A tyrosine sits on a loop between two strands of the inhibitor of dGTPase from Escherichia phage T7, and both chains of the antibody Fv in this design run gathered around it. All the structures and binding effects described here were computed, and it would take experiments to confirm them.

Target sequence: MGRLYSGNLAAFKAATNKLFQLDLAVIYDDWYDAYTRKDCIRLRIEDRSGNLIDTSTFYHHDEDVLFNMCTDWLNHMYDQLKDWK

Starting Fv: VH: QVQLVQSGAEVKKPGASVKVSCKGSGYTFNLDIVHWVRQAPGQRLEWIGEINAKRDKTYYNQKFKGRVTLTVDISASTAYMELSSLRSEDTAVYYCARVKWDEELGHVEEVWGQGTLVTVSS VL: DVVMTQSPLSLPVTPGEPASISCRSSQSLQDSDGYNRLNWYLQKPGQSPQLLIYGASIRASGVPDRFSGSGSGTDFTLKISRVEAEDVGVYYCMQYFQRPQTFGQGTKVEIK

Structure prediction before any mutation:
């Protein structure tokens, strides 16, 4: 049985790769917020020129839930952006 | 009770480096998250960076462009900030601050060191 | 960088009277979890800064209840319901919504 963490990483990477196929970069930043006791991930989607397309930040006490939130957002963004072409 | 005691004042020439220490003392001290902040004379507070030794993460203000290195010696309960290639504009009081969630109180505990004056002059 | 702007920069007060300090950010400090990542600090003369308020409105441990924080998004206020002599010093707002964390200019509160 695979670890839940390893499965969530694979799904996250897959979502990132779909945006890369649209010639978009996903910039990932993570930290711990002691004031809320939450893990934090900020995602930025940029075009080739470095222009910000969209960004979102996710907060959760559970790292696996946090990665799922990020993956869901990236998949939503892919669905929104794939028809741009 | 938790205290952060910083190393003493330093006078440096332009181009030199300085390493400021920040030692924790007290019965329940923990250096999980340490921030470094400076205050030049008459100026606002300026964030330098933070180190989370427990998660092995360090974050820097890009203003310093790789001149800053933050480290922690957990066994000595001491955090360090090293600033290289000093300029006269780096003259300031340098502070460390420890941020921790106190599970017993259900609140944030934030403790600041007393400050270390670094003077850069020719 | 997020720019933090305080007003007033100087605030002479009469003991026992209320005081109010404004802090405005160049972008919203409220994130997807609804939390406003804004702190207030007091630096008393000759001392290190001390945390008063975190999360825009939550008093730090040991801070008297005459201090209160409010606001959301880009506009924040610190209030002192009855100023005491020990409240003199420079008050700073600070955002930790994004790096680098940035401080306001400071508001010097002094007894007139």

Antibody residues carry the prefix H: or L: for the heavy or light chain, and target residues have none. Numbering runs sequentially along each chain.

That tyrosine, Y35, began among H:V99, H:W101, H:V108, L:Y54 and L:Y96, with hydrogen bonds to H:E110 and L:N39. Around it, the target offered the rings of W31, Y32 and Y59, acids such as D30 and D33, and the basic R37, K38 and R42. A script chose the swaps, and each mutant was built on and compared with the best design so far, called the reference.

The first mutant combined L:R37M with L:Y96F and ranked far higher than the starting design. In CDR-L1, the arginine had formed a salt bridge with D33 while leaning on Y59; methionine gave up the bridge and stayed against the ring. In CDR-L3, phenylalanine kept the tyrosine's contact with Y35, added one with D33 and made a backbone hydrogen bond to Y59. This comparison alone could not divide the credit, and both swaps entered the reference.

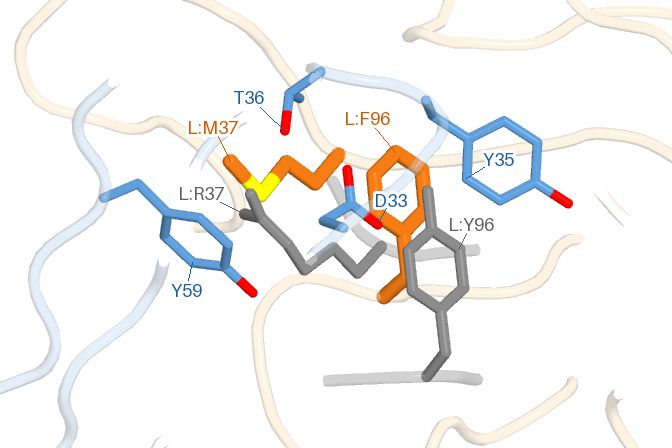
L:R37M and L:Y96F, with old side chains in gray, new ones in orange and target residues D33, Y35, T36 and Y59 in blue. In every panel, a dashed line is a polar contact in that particular model; the text goes by what most predictions agree on, which may be fewer bonds.

H:Y59D, in CDR-H2, scored below the reference. The tyrosine had hydrogen-bonded to D29 and R42 and rested against D29 and W31, whereas aspartate only grazed D30 and W31. Losing the ring probably hurt, as may placing a negative charge near the target's acids.

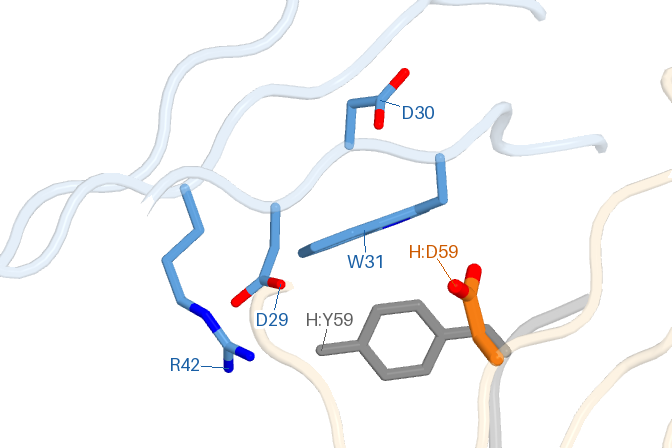
H:Y59D beside target residues D29, D30, W31 and R42.

With L:M37Y, predicted binding was weaker. The tyrosine kept the methionine's contact with Y59 and also reached T36, so the local contacts did not explain the drop. Across the interface, H:Y59 lost its hold on D29, which may have contributed. Methionine stayed in the reference.

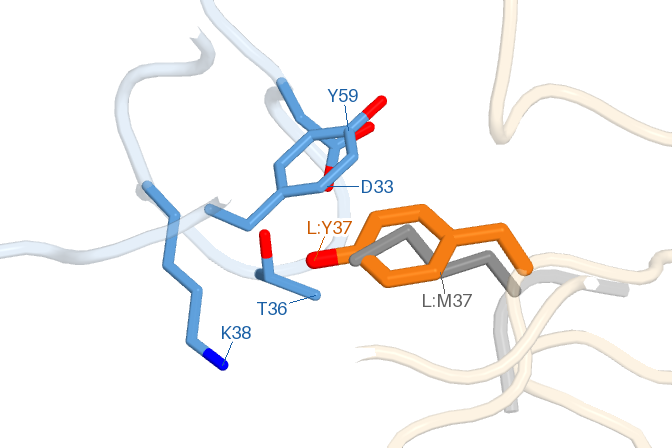
L:M37Y among target residues D33, T36, K38 and Y59.

The reversion L:F96Y ranked higher and became the reference. Either ring lay against D33 and Y35 with the same backbone hydrogen bond to Y59, so no new contact accounted for the gain, though a hydroxyl may suit these polar surroundings. The design now differed from the start only by L:R37M, which singled out that swap as the source of the earlier improvement.

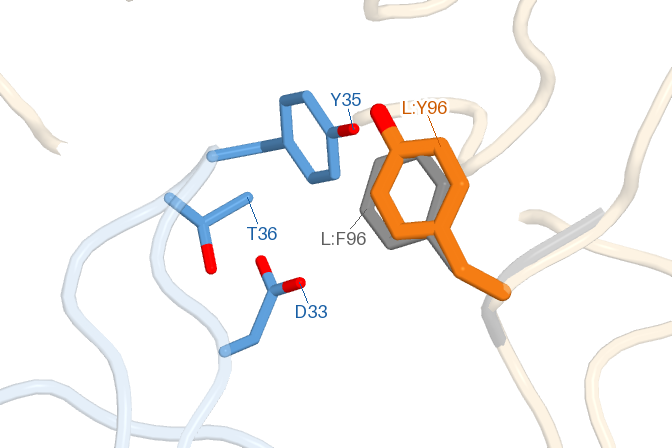
L:F96Y next to target residues D33, Y35 and T36.

One position along CDR-L3, L:F97Y left the ranking about the same. Tyrosine preserved the phenylalanine's contacts with T57 and Y59 and added a hydrogen bond to the T57 backbone. Such a bond may only repay the cost of taking a hydroxyl out of water. The swap was not kept.

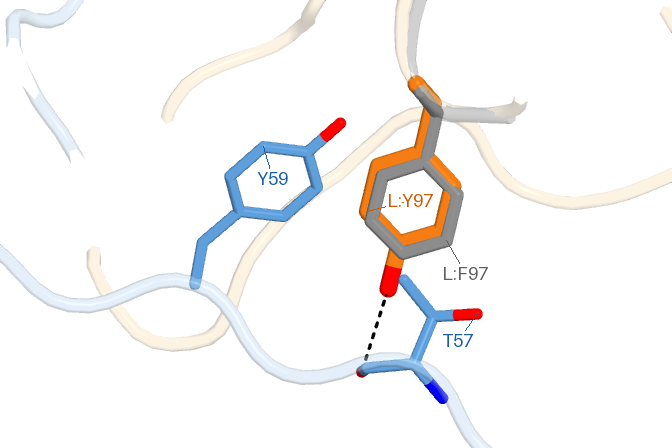
L:F97Y with target residues T57 and Y59.

L:Y96H scored about level with the reference. Histidine still touched Y35 and kept the backbone bond to Y59, and it hydrogen-bonded to D33 where tyrosine had simply rested against it. A smaller polar ring seemed an adequate substitute, but the reference retained tyrosine.

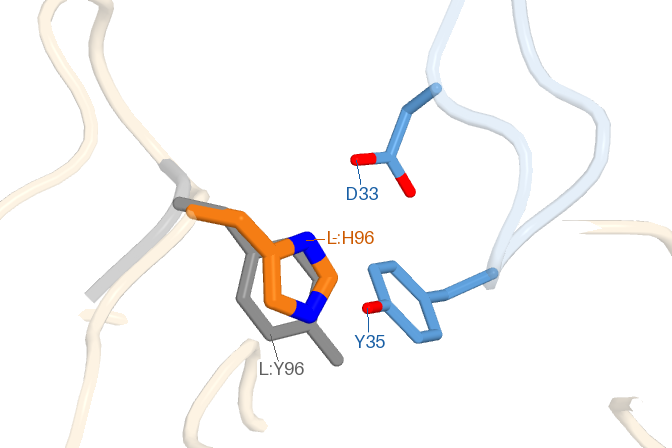
L:Y96H beside target residues D33 and Y35.

At the same position, L:Y96N was predicted to diminish binding sharply. Asparagine made the same kinds of contact as histidine, including the hydrogen bond to D33, but nearby L:Q98 lost its hydrogen bonds to R42 and T57. One reading is that a ring at L:96 helped hold CDR-L3 in a shape that let its neighbors reach the target.

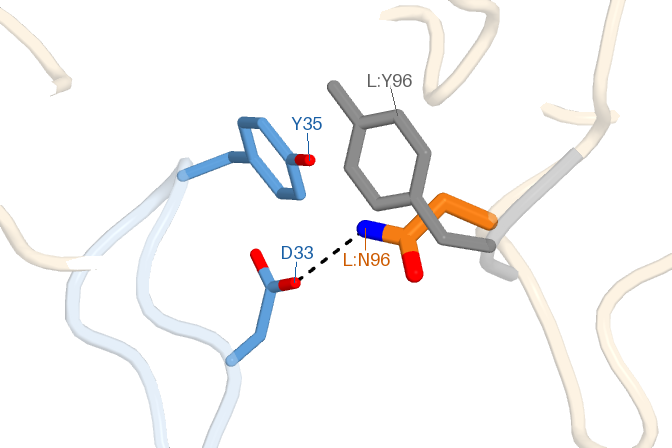
L:Y96N beside target residues D33 and Y35.

A mutant carrying H:E103D, L:M37R and L:Y96R ranked far lower. The shorter acid in CDR-H3 kept its salt bridge to the target's R37. Both new arginines paired with D33, but L:96 lost its backbone bond to Y59, and the heavy chain lost contacts with Y32 and D29. Crowding two positive charges around one aspartate may have been costly, although the swaps were not separated here.

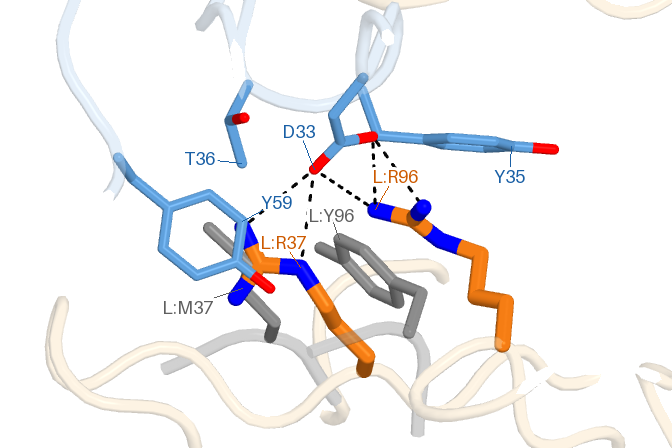
L:Y96R and L:M37R with target residues D33, Y35, T36 and Y59.

Predicted binding was much weaker with L:M37A. Methionine had lain against Y59, while alanine made no lasting contact with the target, and L:Q98 again lost its hydrogen bonds to R42 and T57. Being uncharged was evidently not enough at L:37; the side chain apparently also needed the length to reach Y59.

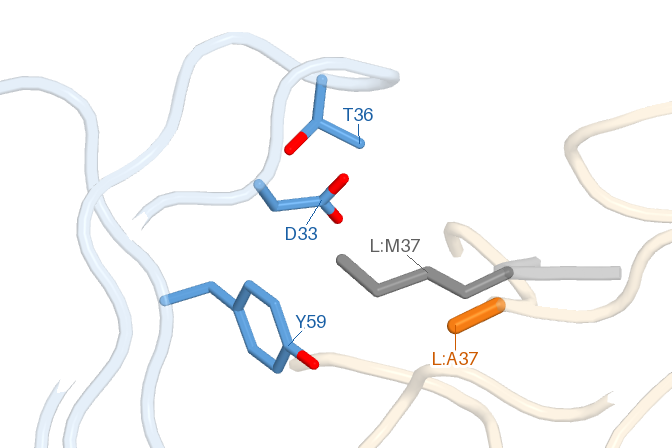
L:M37A near target residues D33, T36 and Y59.

Together, H:W101Y, L:M37A and L:Y96N scored far below the reference. In CDR-H3, tyrosine took over the tryptophan's contact with R37. The light chain swaps behaved as before: alanine let go of Y59, asparagine bonded to D33, and the L:Q98 hydrogen bonds disappeared. Each of those two had caused a large drop alone, so the result said little about H:W101Y.

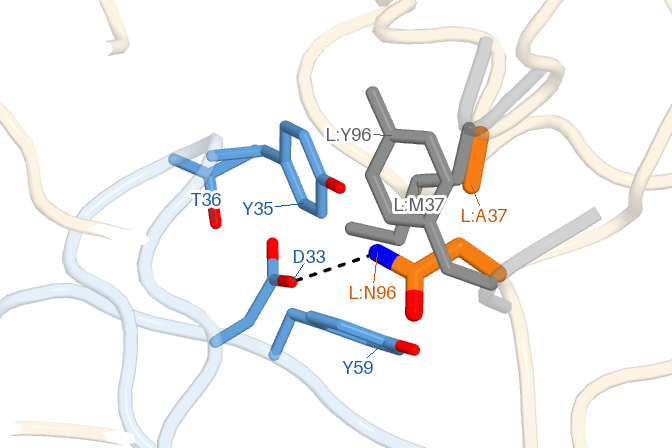
L:Y96N and L:M37A with target residues D33, Y35, T36 and Y59.

The pairing of H:I33W and L:Q98S ranked much lower. In the reference, the CDR-H1 isoleucine touched Y32 and the CDR-L3 glutamine hydrogen-bonded to R42 and T57. The mutant could not be placed reliably on the target, so its contacts were unknown. Tryptophan may have been too bulky, serine too short, or both.

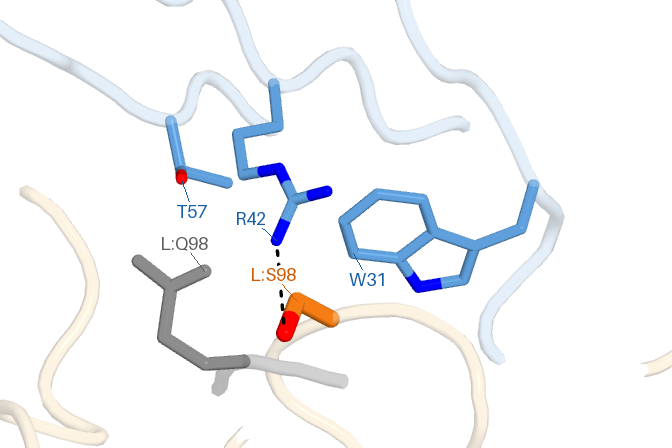
L:Q98S with target residues W31, R42 and T57.

L:R99I, also in CDR-L3, made predicted binding far weaker. Arginine had stretched against W31 while its backbone bonded to R42. With isoleucine, the modelled complex was too uncertain to read. A long, flexible, positive side chain plausibly suited this spot, beside a tryptophan on an acidic strand, better than a branched hydrophobic one.

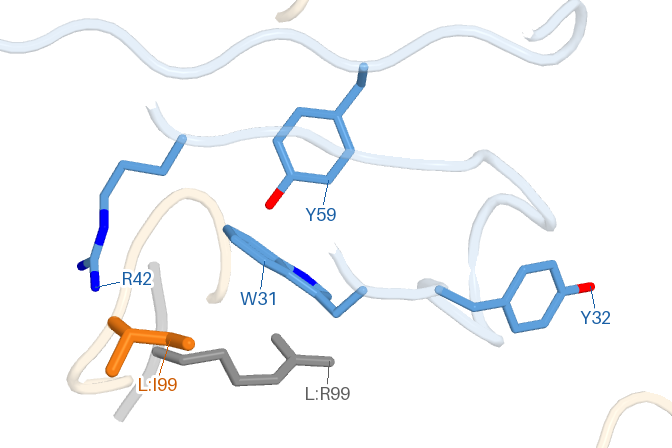
L:R99I with target residues W31, Y32, R42 and Y59.

Combining H:W101D with L:Y35N made little difference to the ranking. Aspartate stayed against R37, as tryptophan had, and formed a salt bridge with it, but H:E103 lost its own bridge to that arginine, so the target effectively traded one acidic partner for another. In CDR-L1, asparagine maintained the tyrosine's contact with T36. Neither large ring appeared essential in this pairing, and the reference stood.

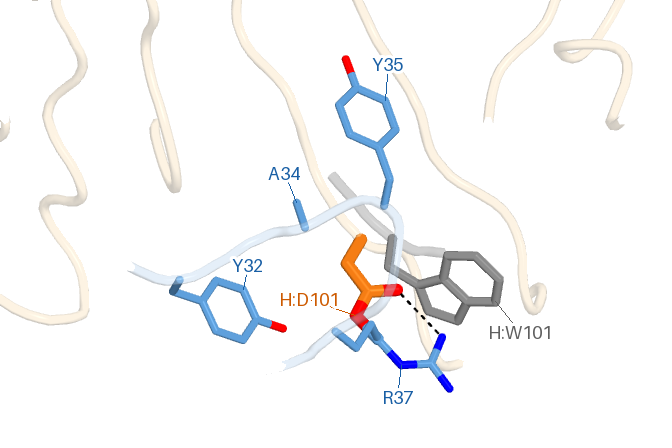
H:W101D among target residues Y32, A34, Y35 and R37.

L:F97I with L:Q101V scored well below the reference, a large drop. Isoleucine held on to Y59 but lost the phenylalanine's contact with T57, and L:101 had no persistent target contact before or after. The backbone bond from L:Y96 to Y59 vanished, along with the L:Q98 hydrogen bonds. That pattern suggested a disturbance along CDR-L3, which either swap could have caused.

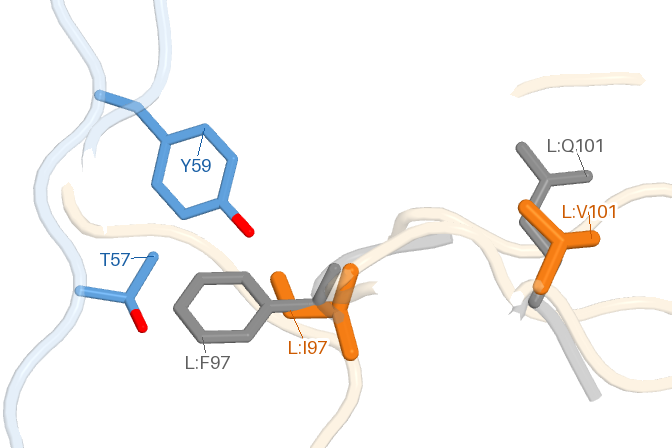
L:F97I and L:Q101V with target residues T57 and Y59.

The combination of L:M37Y, L:A60Y and L:R99K was predicted to boost binding, and all three swaps passed into the reference. Tyrosine at L:37 spanned D33, T36 and Y59, where methionine had met only Y59. Lysine preserved the arginine's contact with W31 and its backbone bond to R42, while L:60, in CDR-L2, made no stable contact as either residue.

The broader reach of L:Y37 is a tempting explanation, but L:M37Y alone had ranked lower when L:96 was phenylalanine. Its value may have depended on its neighbors, or the other swaps may have supplied the gain.

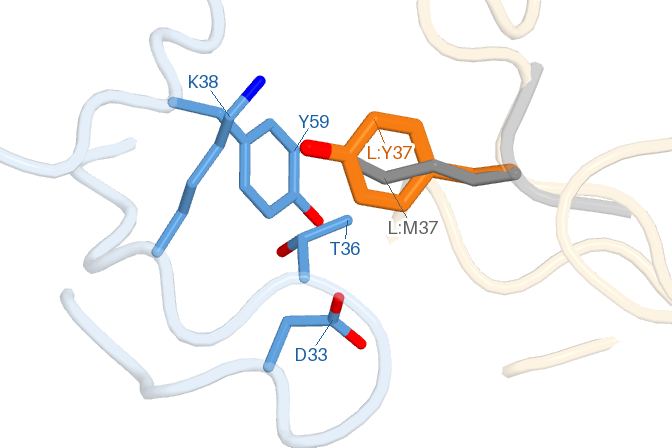
L:M37Y among target residues D33, T36, K38 and Y59.

Against this reference, H:E103D plus H:H107D ranked about the same. Shortening the glutamate broke its salt bridge with R37, and H:107 stayed out of regular contact as either histidine or aspartate. The bridge therefore seemed dispensable in this setting. Neither CDR-H3 swap was carried forward.

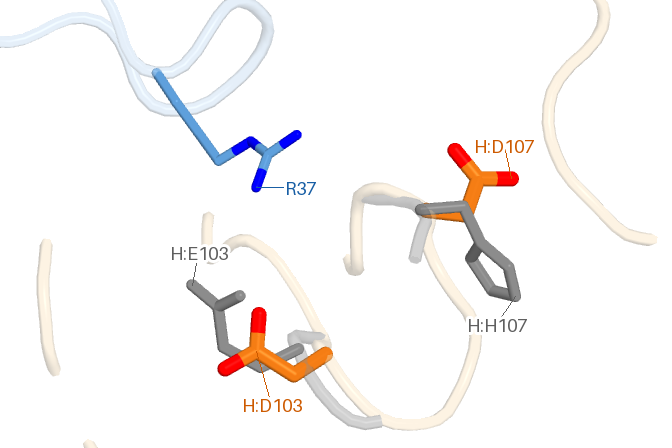
H:E103D and H:H107D near target residue R37.

L:Y96H, now alongside L:Y37, left predicted binding essentially unchanged. Histidine again replaced the tyrosine's simple contact with D33 by a hydrogen bond, while keeping the interactions with Y35 and Y59. Its tolerance thus held in a second background, and tyrosine stayed.

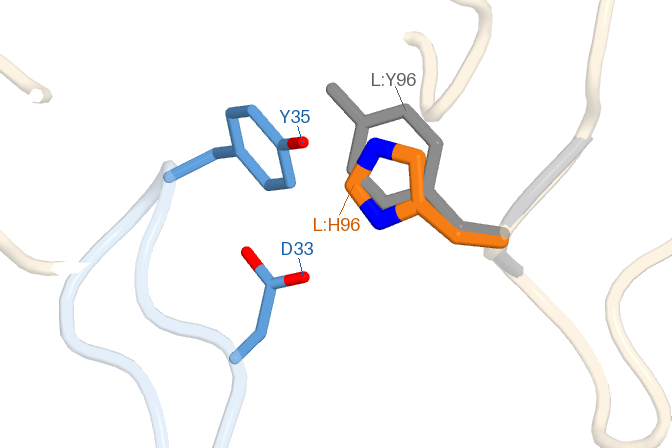
L:Y96H next to target residues D33 and Y35.

H:K100F together with L:Y96H scored on a par with the reference. The CDR-H3 lysine had made no sustained contact, and phenylalanine merely brushed A34, probably too little for the extra hydrophobic surface to count. Histidine bonded to D33 and touched Y35 as before. Neither swap was adopted.

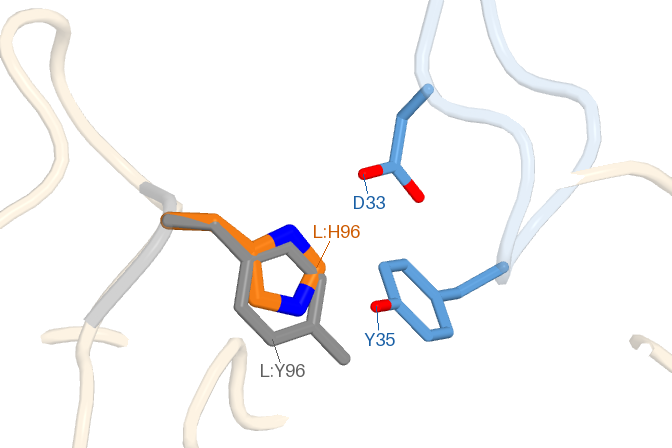
L:Y96H with target residues D33 and Y35.

The best design overall was the mutant that introduced L:M37Y, L:A60Y and L:R99K. Relative to the start, it carried L:R37Y, L:A60Y and L:R99K with an unchanged heavy chain. It ranked far higher than the starting Fv, and its interface was predicted with confidence.

Final Fv: VH: QVQLVQSGAEVKKPGASVKVSCKGSGYTFNLDIVHWVRQAPGQRLEWIGEINAKRDKTYYNQKFKGRVTLTVDISASTAYMELSSLRSEDTAVYYCARVKWDEELGHVEEVWGQGTLVTVSS VL: DVVMTQSPLSLPVTPGEPASISCRSSQSLQDSDGYNYLNWYLQKPGQSPQLLIYGASIRYSGVPDRFSGSGSGTDFTLKISRVEAEDVGVYYCMQYFQKPQTFGQGTKVEIK

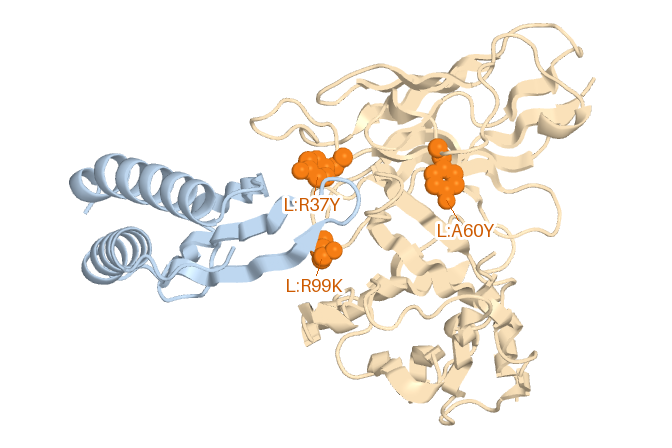
The final complex, with the target in pale blue, the Fv in pale orange and the side chains changed by L:R37Y, L:A60Y and L:R99K as orange spheres.

For this target, the predictions favored a binder that enclosed Y35 with both chains and laid CDR-L3 along W31, R42, T57 and Y59. The clearest gain came at L:37, from an uncharged side chain long enough to reach Y59. Methionine ranked far above both arginine and alanine, while tyrosine came out ahead only in combination with other swaps. At L:96, beside D33 and Y35, a polar ring did best: tyrosine and histidine were about equal, phenylalanine ranked lower and asparagine much lower.

The predictions also favored keeping an aromatic ring at L:97 against T57 and Y59, a long basic residue at L:99 beside W31, and the tyrosine at H:59 along the acidic strand. Glutamine at L:98 looked worth preserving, since its hydrogen bonds disappeared in several of the large drops, although it was never swapped alone. The CDR-H3 positions tried were more forgiving.

The changes to avoid were a very small side chain at L:37, loss of the ring at L:96, isoleucine at L:99 and aspartate at H:59. Extra polar bonds were no guarantee of stronger predicted binding, and designs that paired arginine with D33 ranked far below their counterparts with uncharged residues there.